# Antibody Fv mutations against a DUF2695 domain-containing protein

The target was a DUF2695 domain-containing protein from Intrasporangiaceae.

Target sequence: MSNVVHILTRRPLDERLGTSVRPGECLVCFLRRMVGAQACLGSFTWAEHYRLSRAPRAVALERRLRAEGATCDCEVPGRVWRLNGSLLVRDPASGALVEPDEPPRCSASRPTSTKPCDNWGLVRDLAL

Starting Fv, numbered sequentially along each chain: VH: QVQLVQSGAEVKKPGSSVKVSCKASGGTLSYMLISWVRQAPGQGLEWMGGINPELGFINYAQKFQGRVTITADESTSTAYMELSSLRSEDTAVYYCARARVWSYASYRSFNVWGQGTLVTVSS VL: AIRMTQSPSSVSASVGDRVTITCRASQGVSRFLAWYQQKPGRAPKLLISTTSILQSGVPSRFSGGGSGRGFTLTISSLQLEDFATYYCQQSYGGEYTFGQGTKVEIK

Structure prediction before any mutation:
Amino acid sequence: MSNVVHILTRRPLDERLGTSVRPGECLVCFLRRMVGAQACLGSFTWAEHYRLSRAPRAVALERRLRAEGATCDCEVPGRVWRLNGSLLVRDPASGALVEPDEPPRCSASRPTSTKPCDNWGLVRDLAL
Amino acid sequence: QVQLVQSGAEVKKPGSSVKVSCKASGGTLSYMLISWVRQAPGQGLEWMGGINPELGFINYAQKFQGRVTITADESTSTAYMELSSLRSEDTAVYYCARARVWSYASYRSFNVWGQGTLVTVSS
Amino acid sequence: AIRMTQSPSSVSASVGDRVTITCRASQGVSRFLAWYQQKPGRAPKLLISTTSILQSGVPSRFSGGGSGRGFTLTISSLQLEDFATYYCQQSYGGEYTFGQGTKVEIK
């Protein structure tokens, strides 16, 4: 317990907690940041928070995420979108391409958009 | 190549405290979940708690609530675990481990572990 | 906290055998289940994350499956280096709990 956003007052409990959508931050970068070390809520609470903050008219967001196979916020970065291959780095021990230790900087999204920034590719479009 | 290097073995008396350090070498603690996992001799793995320094989020296993304190210093890339009111049952190897909180492939799974720190509690 | 129960507690097997280890959660954990291998005196090694994602450098004879509450780790053809203790771990809840372990021993 401790990292609670107070819905009625809507005061940031602590700006360092990072619960607000940052200027220009895309949906996927926001979700990745919010579903970090905390427990999975089993819902689309953070996606809905993003929608209300940045794209209130995108009322079908949750339905679209479910159609791509996600059941909660925690699954969206990875199941629906994955990092573009150009941003991967080579693991010197194995030689394999892996995600970098530091998340790439969000390349920004347009206002009112629920599309990811250029860092992310839709999983169903990726060749395996 | 990222390594987690822990402080050395300790022998403690019952009722005292121990503080174990875990330093990231060749990498950073930023954007990571840093957890402490212990293993008593001949026993299984036991998650004690973890910290996400960027979000300031800390969570402890209920069993250790009130006795364990986990902190991190991002400027030195070092995490700490302090266990108080030690008992003989706390004799164990204590591991730190990290997971990327943003990477799906290793999401919340501990892909880097420290070498372990033996803490022996005896009178 | 979400309890994780592994079965069997131990298995005796020969090189070449197929070994399956089961892990059951006390509540649904989606796909947030990892498998670790541990040899005596060593830190655990992550084998599989997110139910079925094989980690870099882990042999393809290891595979994972399941969802929700029931999960499996399968070693399709056991090798000498696979004799170890295996742990599952959920990362869905607020406490990232481990199963009690399964020791794979040479027959």
């Amino acid at each position: 317990m401790s990292n609670v956003v107070h819905i009625l007052t809507r005061r940031p409990l602590d700006e360092r907690l990072g619960t607000s959508v940052r200027p220009g931050e895309c949906l996927v970068c926001f979700l990745r940041r919010m579903v970090g070390a905390q427990a999975c809520l089993g819902s689309f609470t953070w996606a809905e928070h993003y929608r209300l903050s940045r794209a209130p008219r995108a009322v079908a967001l949750e339905r679209r995420l479910r159609a791509e196979g996600a059941t909660c916020d925690c699954e969206v970065p990875g199941r629906v979108w994955r990092l573009n291959g150009s941003l991967l780095v080579r693991d010197p021990a194995s030689g394999a391409l892996v995600e970098p230790d530091e998340p790439p900087r969000c390349s920004a999204s347009r206002p009112t958009s629920t599309k990811p920034c250029d860092n992310w590719g839709l999983v169903r479009d990726l060749a395996l | 190549q990222v390594q987690l290097v822990q402080s050395g073995a300790e022998v403690k008396k019952p009722g005292s405290s121990v503080k174990v350090s875990c330093k990231a070498s060749g990498g950073t603690l930023s954007y990571m979940l840093i957890s402490w996992v212990r293993q008593a001799p001949g026993q299984g793995l036991e998650w004690m708690g973890g910290i996400n320094p960027e979000l300031g989020f800390i969570n402890y296993a209920q069993k250790f609530q009130g006795r364990v304190t986990i902190t991190a210093d991002e400027s030195t890339s070092t995490a700490y675990m302090e266990l108080s009111s030690l008992r003989s049952e706390d004799t164990a190897v204590y591991y730190c481990a990290r997971a990327r909180v943003w990477s799906y492939a290793s999401y919340r799974s501990f892909n880097v572990w420290g070498q372990g720190t033996l803490v022996t509690v005896s009178s | 906290a979400i309890r994780m129960t592994q079965s069997p507690s131990s298995v005796s097997a020969s090189v070449g055998d197929r070994v399956t280890i089961t892990c059951r959660a006390s509540q649904g954990v989606s796909r947030f289940l990892a498998w670790y291998q541990q040899k005596p005196g060593r830190a655990p090694k992550l084998l599989i994350s997110t139910t079925s994602i094989l980690q870099s450098g882990v042999p393809s004879r290891f595979s994972g499956g399941g969802s929700g509450r029931g999960f499996t780790l399968t070693i399709s053809s056991l090798q000498l280096e696979d004799f170890a203790t295996y742990y599952c771990q959920q990362s869905y809840g607020g406490e990232y709990t481990f199963g009690q372990g399964t020791k794979v021993e040479i027959k």

All structures and changes in binding were computed, and none was checked by measurement.

## Round 1: light F32→Y

Light F32→Y, in CDR-L1, yielded a binder predicted to grip the target less firmly than the starting design, the initial running best. The phenylalanine had rested against target C74 and E75, whereas the variant could not be placed reliably. The site may accommodate an added hydroxyl poorly.

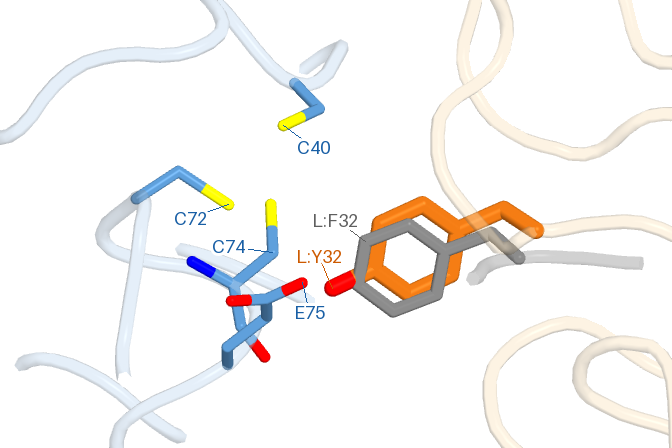
Light F32→Y near target C74 and E75, with the old side chain gray, the new one orange and target residues blue. Here and below, any dashes link polar atoms that lie close in one sampled model; some don't hold up in repeat predictions, and the text doesn't count them.

## Round 2: heavy M32→K and W102→M

Heavy M32→K (CDR-H1) with W102→M (CDR-H3) was predicted to be strongly affinity-reducing. M32 had touched target D101, while W102 had contacted target R32, L83 and the whole E99–P104 stretch. No dependable complex emerged. Losing the broad indole ring was a plausible cause, although neither mutation was tested alone.

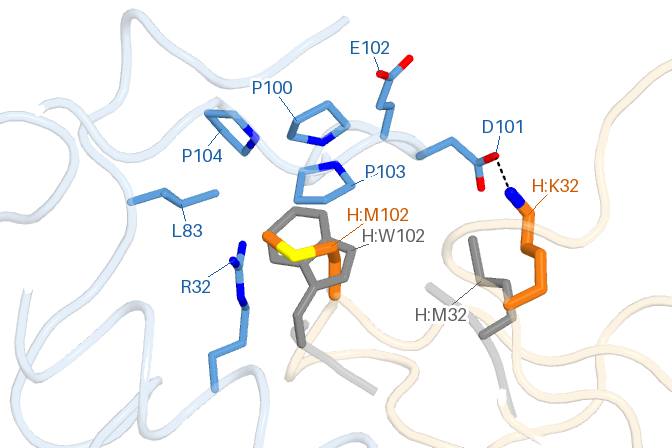
Heavy W102→M and M32→K near target R32, L83 and P100–P104.

## Round 3: heavy F57→Y and V101→T, light Y96→D

Swapping in heavy F57→Y (CDR-H2), heavy V101→T (CDR-H3) and light Y96→D (CDR-L3) left predicted binding about equal, and the set was not retained. Heavy Y57 kept contact with target A37 and Q38 and added L17, but heavy T101 only grazed target G36, where valine had packed. Neither residue at light 96 engaged the target steadily. Heavy R108 lost its hydrogen bond to the target V35 backbone, so small gains and losses may have cancelled.

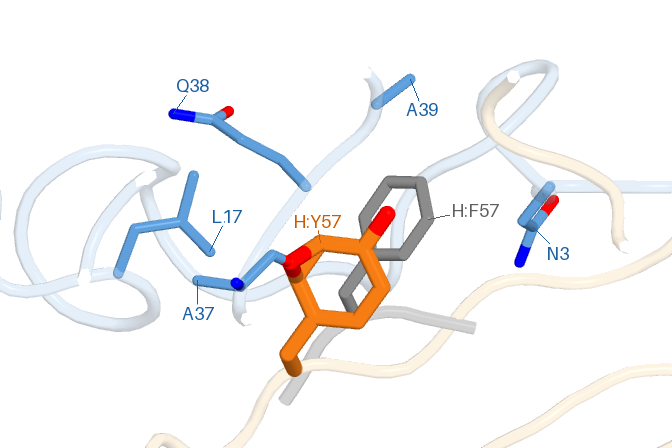
Heavy F57→Y near target L17, A37 and Q38.

## Round 4: heavy Y104→W

The predicted outcome for heavy Y104→W, in CDR-H3, was a wash against the running best, which stood. The ring's contacts moved from target P77 and G78 to G78 and R79. Heavy R100 gained a hydrogen bond to the target P100 backbone, while heavy W102 lost its bond to target R32 and heavy Y107 left target V35. The site appeared to tolerate a larger aromatic without rewarding it.

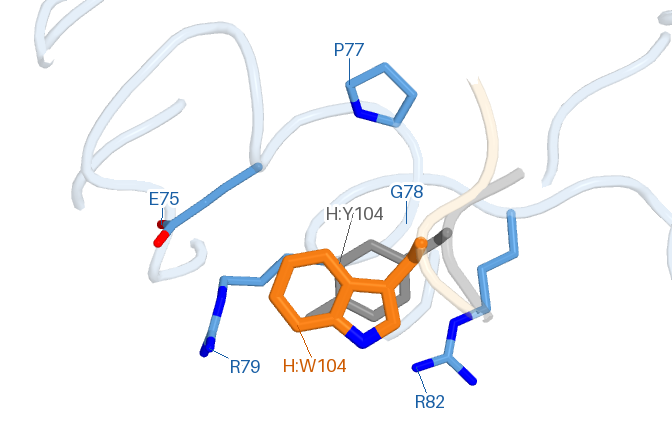
Heavy Y104→W near target P77, G78 and R79.

## Round 5: light Y92→F

Light Y92→F, in CDR-L3, gave a binder predicted to grip about as firmly as the running best and was not adopted. Both residues lay against target C40 and formed a backbone-to-backbone hydrogen bond with it, suggesting that the hydroxyl was dispensable.

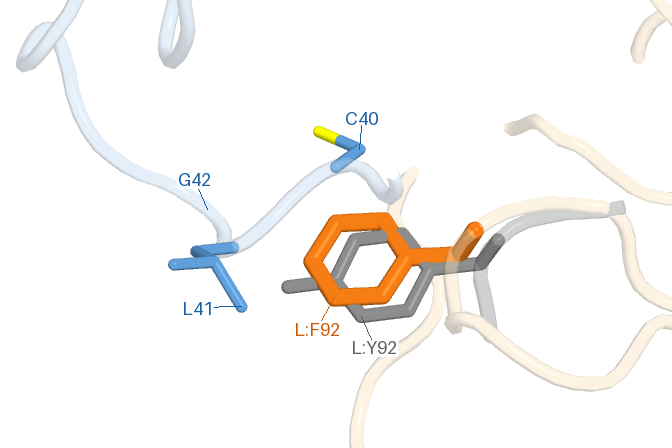
Light Y92→F near target C40, L41 and G42.

## Round 6: light S30→T

Light S30→T, in CDR-L1, was predicted to be affinity-neutral, and serine stayed. Serine had hydrogen-bonded to target E75, which threonine only brushed. That bond apparently contributed little in this design.

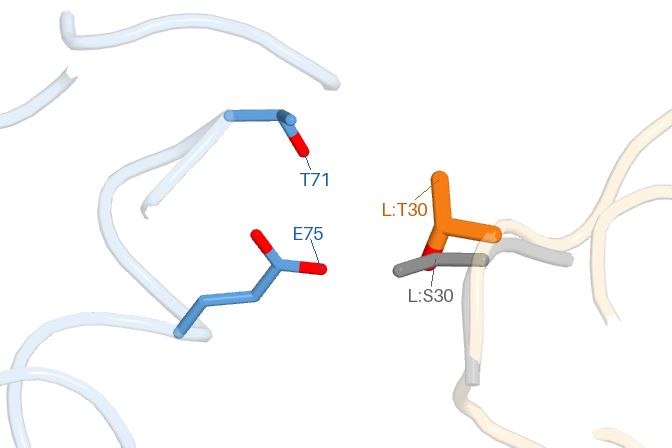
Light S30→T near target T71 and E75.

## Round 7: heavy Y31→V and Y104→F, light F32→R

Introducing heavy Y31→V (CDR-H1), heavy Y104→F and light F32→R left a much weaker predicted binder. The original rings had covered target E102 and P103, P77 and G78, and C74 and E75, respectively. The variant's placement was uncertain. Removing two aromatic rings may have cost too much packing, but the individual effects were unresolved.

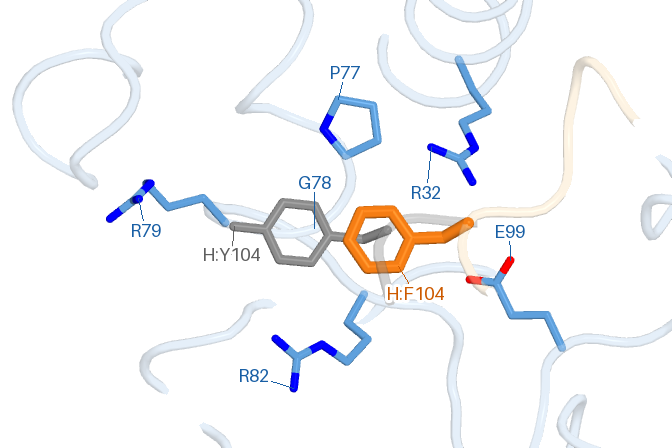
Heavy Y104→F near target P77, G78 and R82.

## Round 8: heavy S103→Y, light Y92→K

For heavy S103→Y (CDR-H3) with light Y92→K, the computed result was a large loss. Heavy S103 had hydrogen-bonded to target E99, and light Y92 had lain against target C40. With no trustworthy model of the variant, crowding near target E99 and loss of the light-chain ring both remained possible causes.

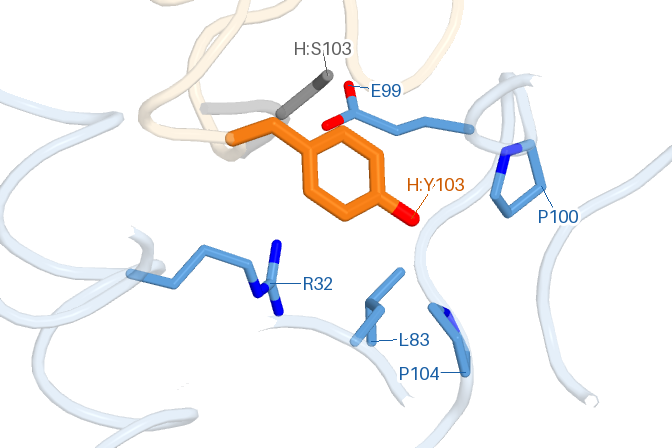
Heavy S103→Y near target L83, E99 and P100.

## Round 9: heavy L33→A

Heavy L33→A, in CDR-H1, produced a binder predicted to grip far less firmly, with no reliable bound arrangement. The leucine had made no steady target contact, so the contacts did not explain the result. It may have supported the neighbouring loops.

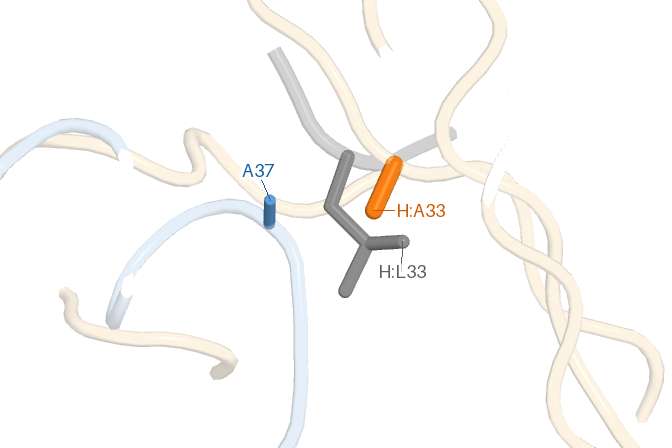
Heavy L33→A near target A37.

## Round 10: heavy Y104→A

Heavy Y104→A was classed as affinity-reducing in the prediction. It removed the ring that had rested on target P77 and G78, and the complex became uncertain. Since tryptophan had been tolerated, the position appeared to need bulk more than tyrosine specifically.

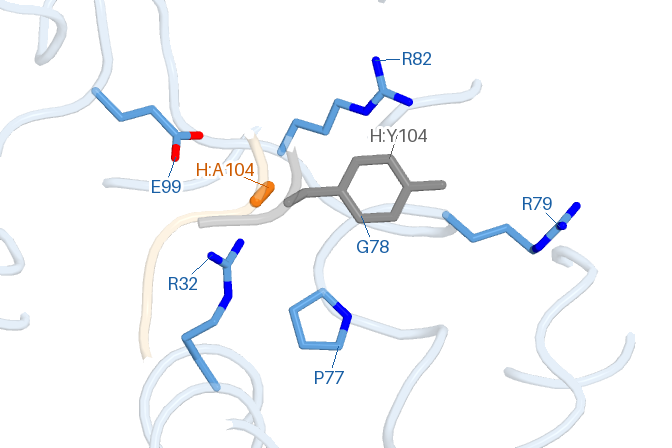
Heavy Y104→A near target P77, G78 and R79.

## Round 11: heavy A105→S

Swapping in heavy A105→S, in CDR-H3, made a stronger predicted binder, which became the running best. Alanine had only skimmed target E99, whereas serine hydrogen-bonded to it. Heavy Y104 gained packing and a hydrogen bond with target R82, and heavy Q1 reached target P92, although heavy W102 lost its backbone bond to target R32. A small hydroxyl donor probably suited the nearby carboxylate.

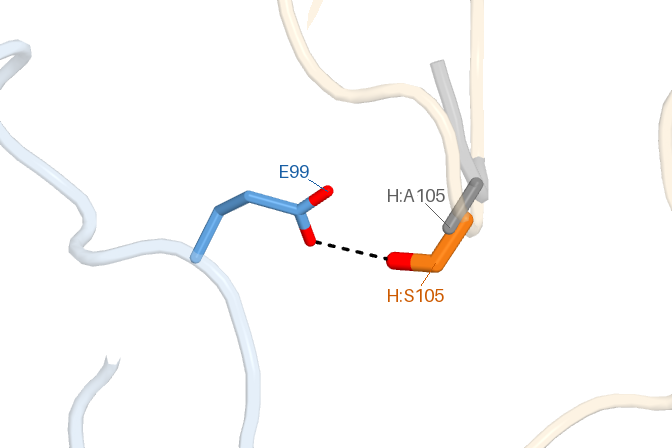
Heavy A105→S beside target E99.

## Round 12: heavy V101→P, light R31→N

The predicted outcome for heavy V101→P with light R31→N (CDR-L1) was a gain over the running best, and both were carried forward. Proline preserved the contact with target G36. Light R31 had formed a salt bridge with target E75 but sat close to the like-charged target R79, which asparagine touched only lightly. Relief of that repulsion may have helped, though it was not isolated. Heavy T28 gained hydrogen bonds to target E102. Around target D101, heavy V2 made contact, while heavy M32 lost contact and heavy R100 lost its salt bridge.

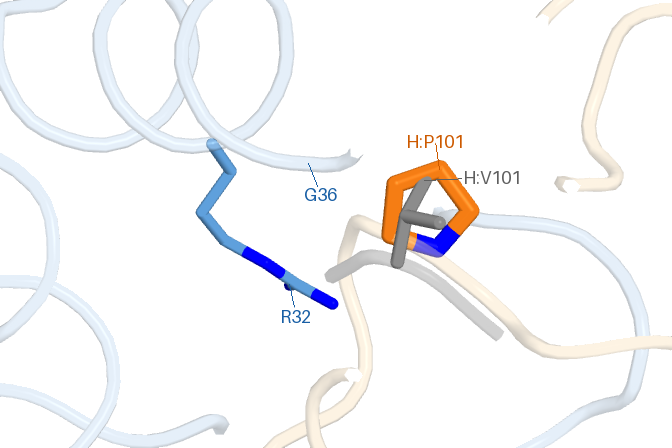
Heavy V101→P near target R32 and G36.

## Round 13: heavy L55→P, R98→N and R100→D

Heavy L55→P (CDR-H2) with R98→N and R100→D (CDR-H3) yielded a far looser predicted grip than the running best. L55 had contacted target R33 and M34, R98 had formed a salt bridge with target D101, and R100 had hydrogen-bonded to the target E99 and P100 backbone. No convincing complex was obtained. Removing two positive charges and adding a negative one beside an acidic loop was probably unfavorable, and proline may also have distorted CDR-H2.

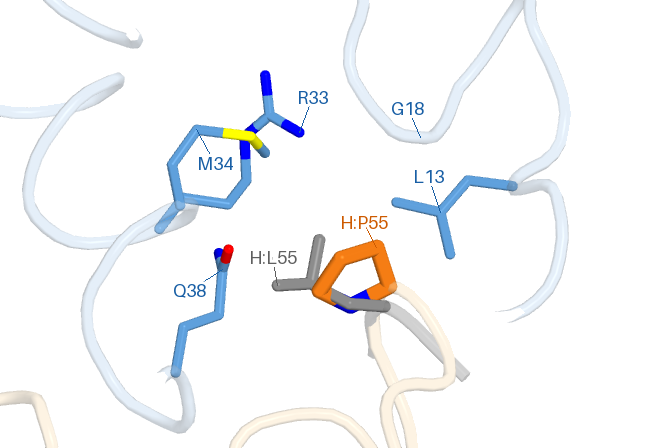
Heavy L55→P near target G18, R33 and M34, with the variant laid onto the earlier design's pose.

## Round 14: heavy N52→F and P101→V, light S56→T

Heavy N52→F (CDR-H2), heavy P101→V and light S56→T (CDR-L2) were together predicted to be affinity-enhancing and formed the new running best. Heavy F52 met target A37 as asparagine had, and the restored valine still contacted target G36. Light S56 had hydrogen-bonded to target D91 and S94, which threonine merely grazed. Heavy L55 traded target R33 for Q38, heavy Y104 reached target V123 and heavy Y107 reached target G78, while heavy W102 left target D101. Better nonpolar packing may have outweighed the lost bonds, but no single mutation could be credited.

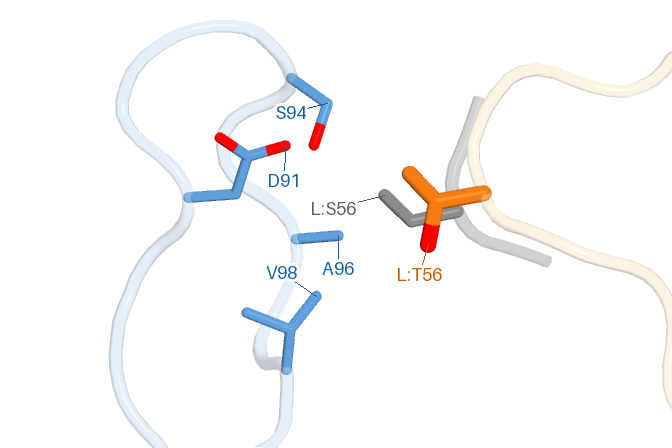
Light S56→T near target D91, S94 and V98.

## Round 15: heavy S103→R

Substituting heavy S103→R left a much weaker predicted binder. In place of serine's hydrogen bond to target E99, arginine bonded to the target E99 and P100 backbone and formed a salt bridge with D101. However, the binder shifted. Despite some new contacts, heavy E54 lost its salt bridge with target R32, heavy T28 left target E102 and heavy L33 left target A37. Consistent with round 8, the position seemed to have little room for a large side chain.

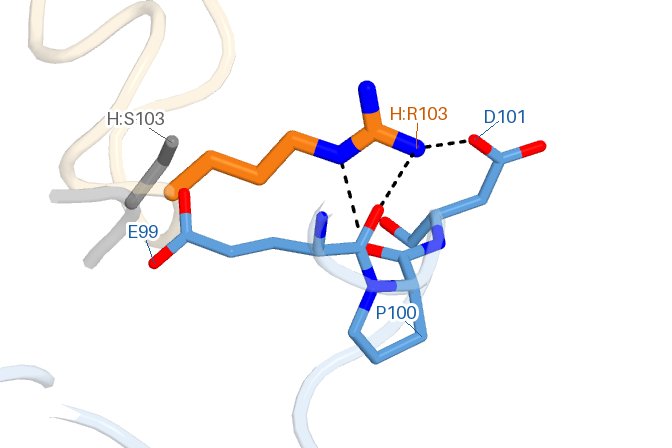
Heavy S103→R near target E99, P100 and D101.

## Round 16: heavy Y107→D, light S30→K

Against the running best, heavy Y107→D (CDR-H3) with light S30→K was a large predicted loss. Heavy Y107 had hydrogen-bonded to the target C74 backbone and covered P77 and G78, while light S30 had bonded to target E75 and R79. The variant could not be positioned with confidence. Loss of the ring, or a positive charge near target R79, could each have contributed.

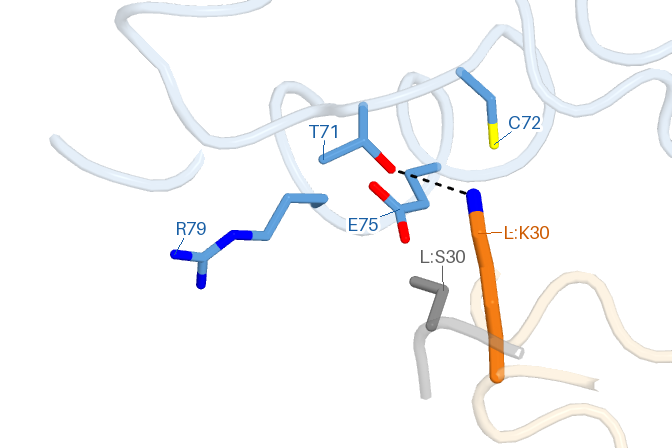
Light S30→K near target E75 and R79.

## Round 17: heavy R98→F, light G94→R and Y96→L

Heavy R98→F with light G94→R and Y96→L (both CDR-L3) gave a binder predicted to hold the target far less firmly, in no well-defined orientation. Light G94 and Y96 had made only glancing contacts with target A39, G36 and A37. As in round 13, the heavy R98 salt bridge to target D101 was removed, making it a plausible but unproven cause.

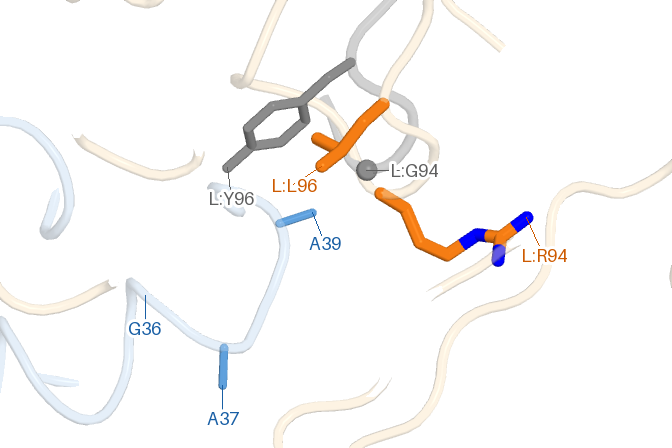
Light Y96→L and G94→R near target G36, A37 and A39.

## Final design and target preferences

The best design came from round 14 and carried heavy N52→F and A105→S with light R31→N and S56→T. Its predicted binding was far better than that of the start, and its interface was modelled with confidence.

Final sequence: VH: QVQLVQSGAEVKKPGSSVKVSCKASGGTLSYMLISWVRQAPGQGLEWMGGIFPELGFINYAQKFQGRVTITADESTSTAYMELSSLRSEDTAVYYCARARVWSYSSYRSFNVWGQGTLVTVSS VL: AIRMTQSPSSVSASVGDRVTITCRASQGVSNFLAWYQQKPGRAPKLLISTTSILQTGVPSRFSGGGSGRGFTLTISSLQLEDFATYYCQQSYGGEYTFGQGTKVEIK

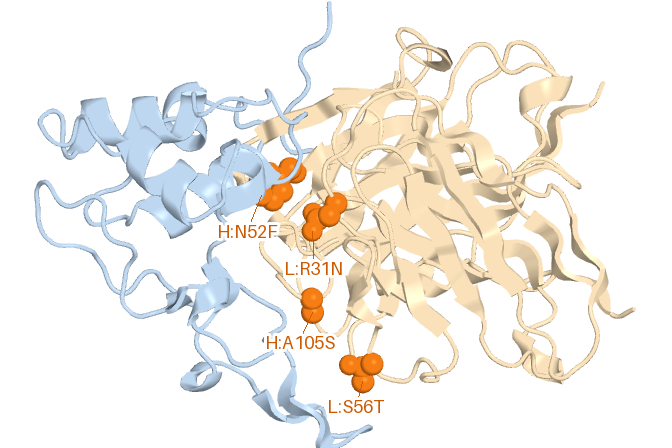
The final complex, with the target pale blue, the binder pale orange and side chains that differ from the start as orange spheres.

The predictions favored an interface centred on the acidic target loop E99–P103. Small hydroxyl side chains at heavy 103 and 105 bonded to target E99, heavy R98 and R100 engaged target D101 and the adjacent backbone, and heavy W102 and Y31 supplied broad aromatic surfaces. Support for these last four came from contacts and combined mutations only.

Around target M34–C40, the favored design placed nonpolar residues at heavy 33, 52, 55, 57 and 101 and an aromatic at light 92, with heavy R108 bonding to the target backbone. Heavy E54 paired with target R22 and R32. Along target C74–R82, the models favored phenylalanine at light 32, large aromatics at heavy 104 and 107, and uncharged polar residues at light 30 and 31.

The predictions argued against enlarging heavy S103, trimming heavy L33 or Y104 to alanine, and adding a hydroxyl to light F32. More tentatively, they disfavored removing positive charge near target D101 or placing it beside target R79.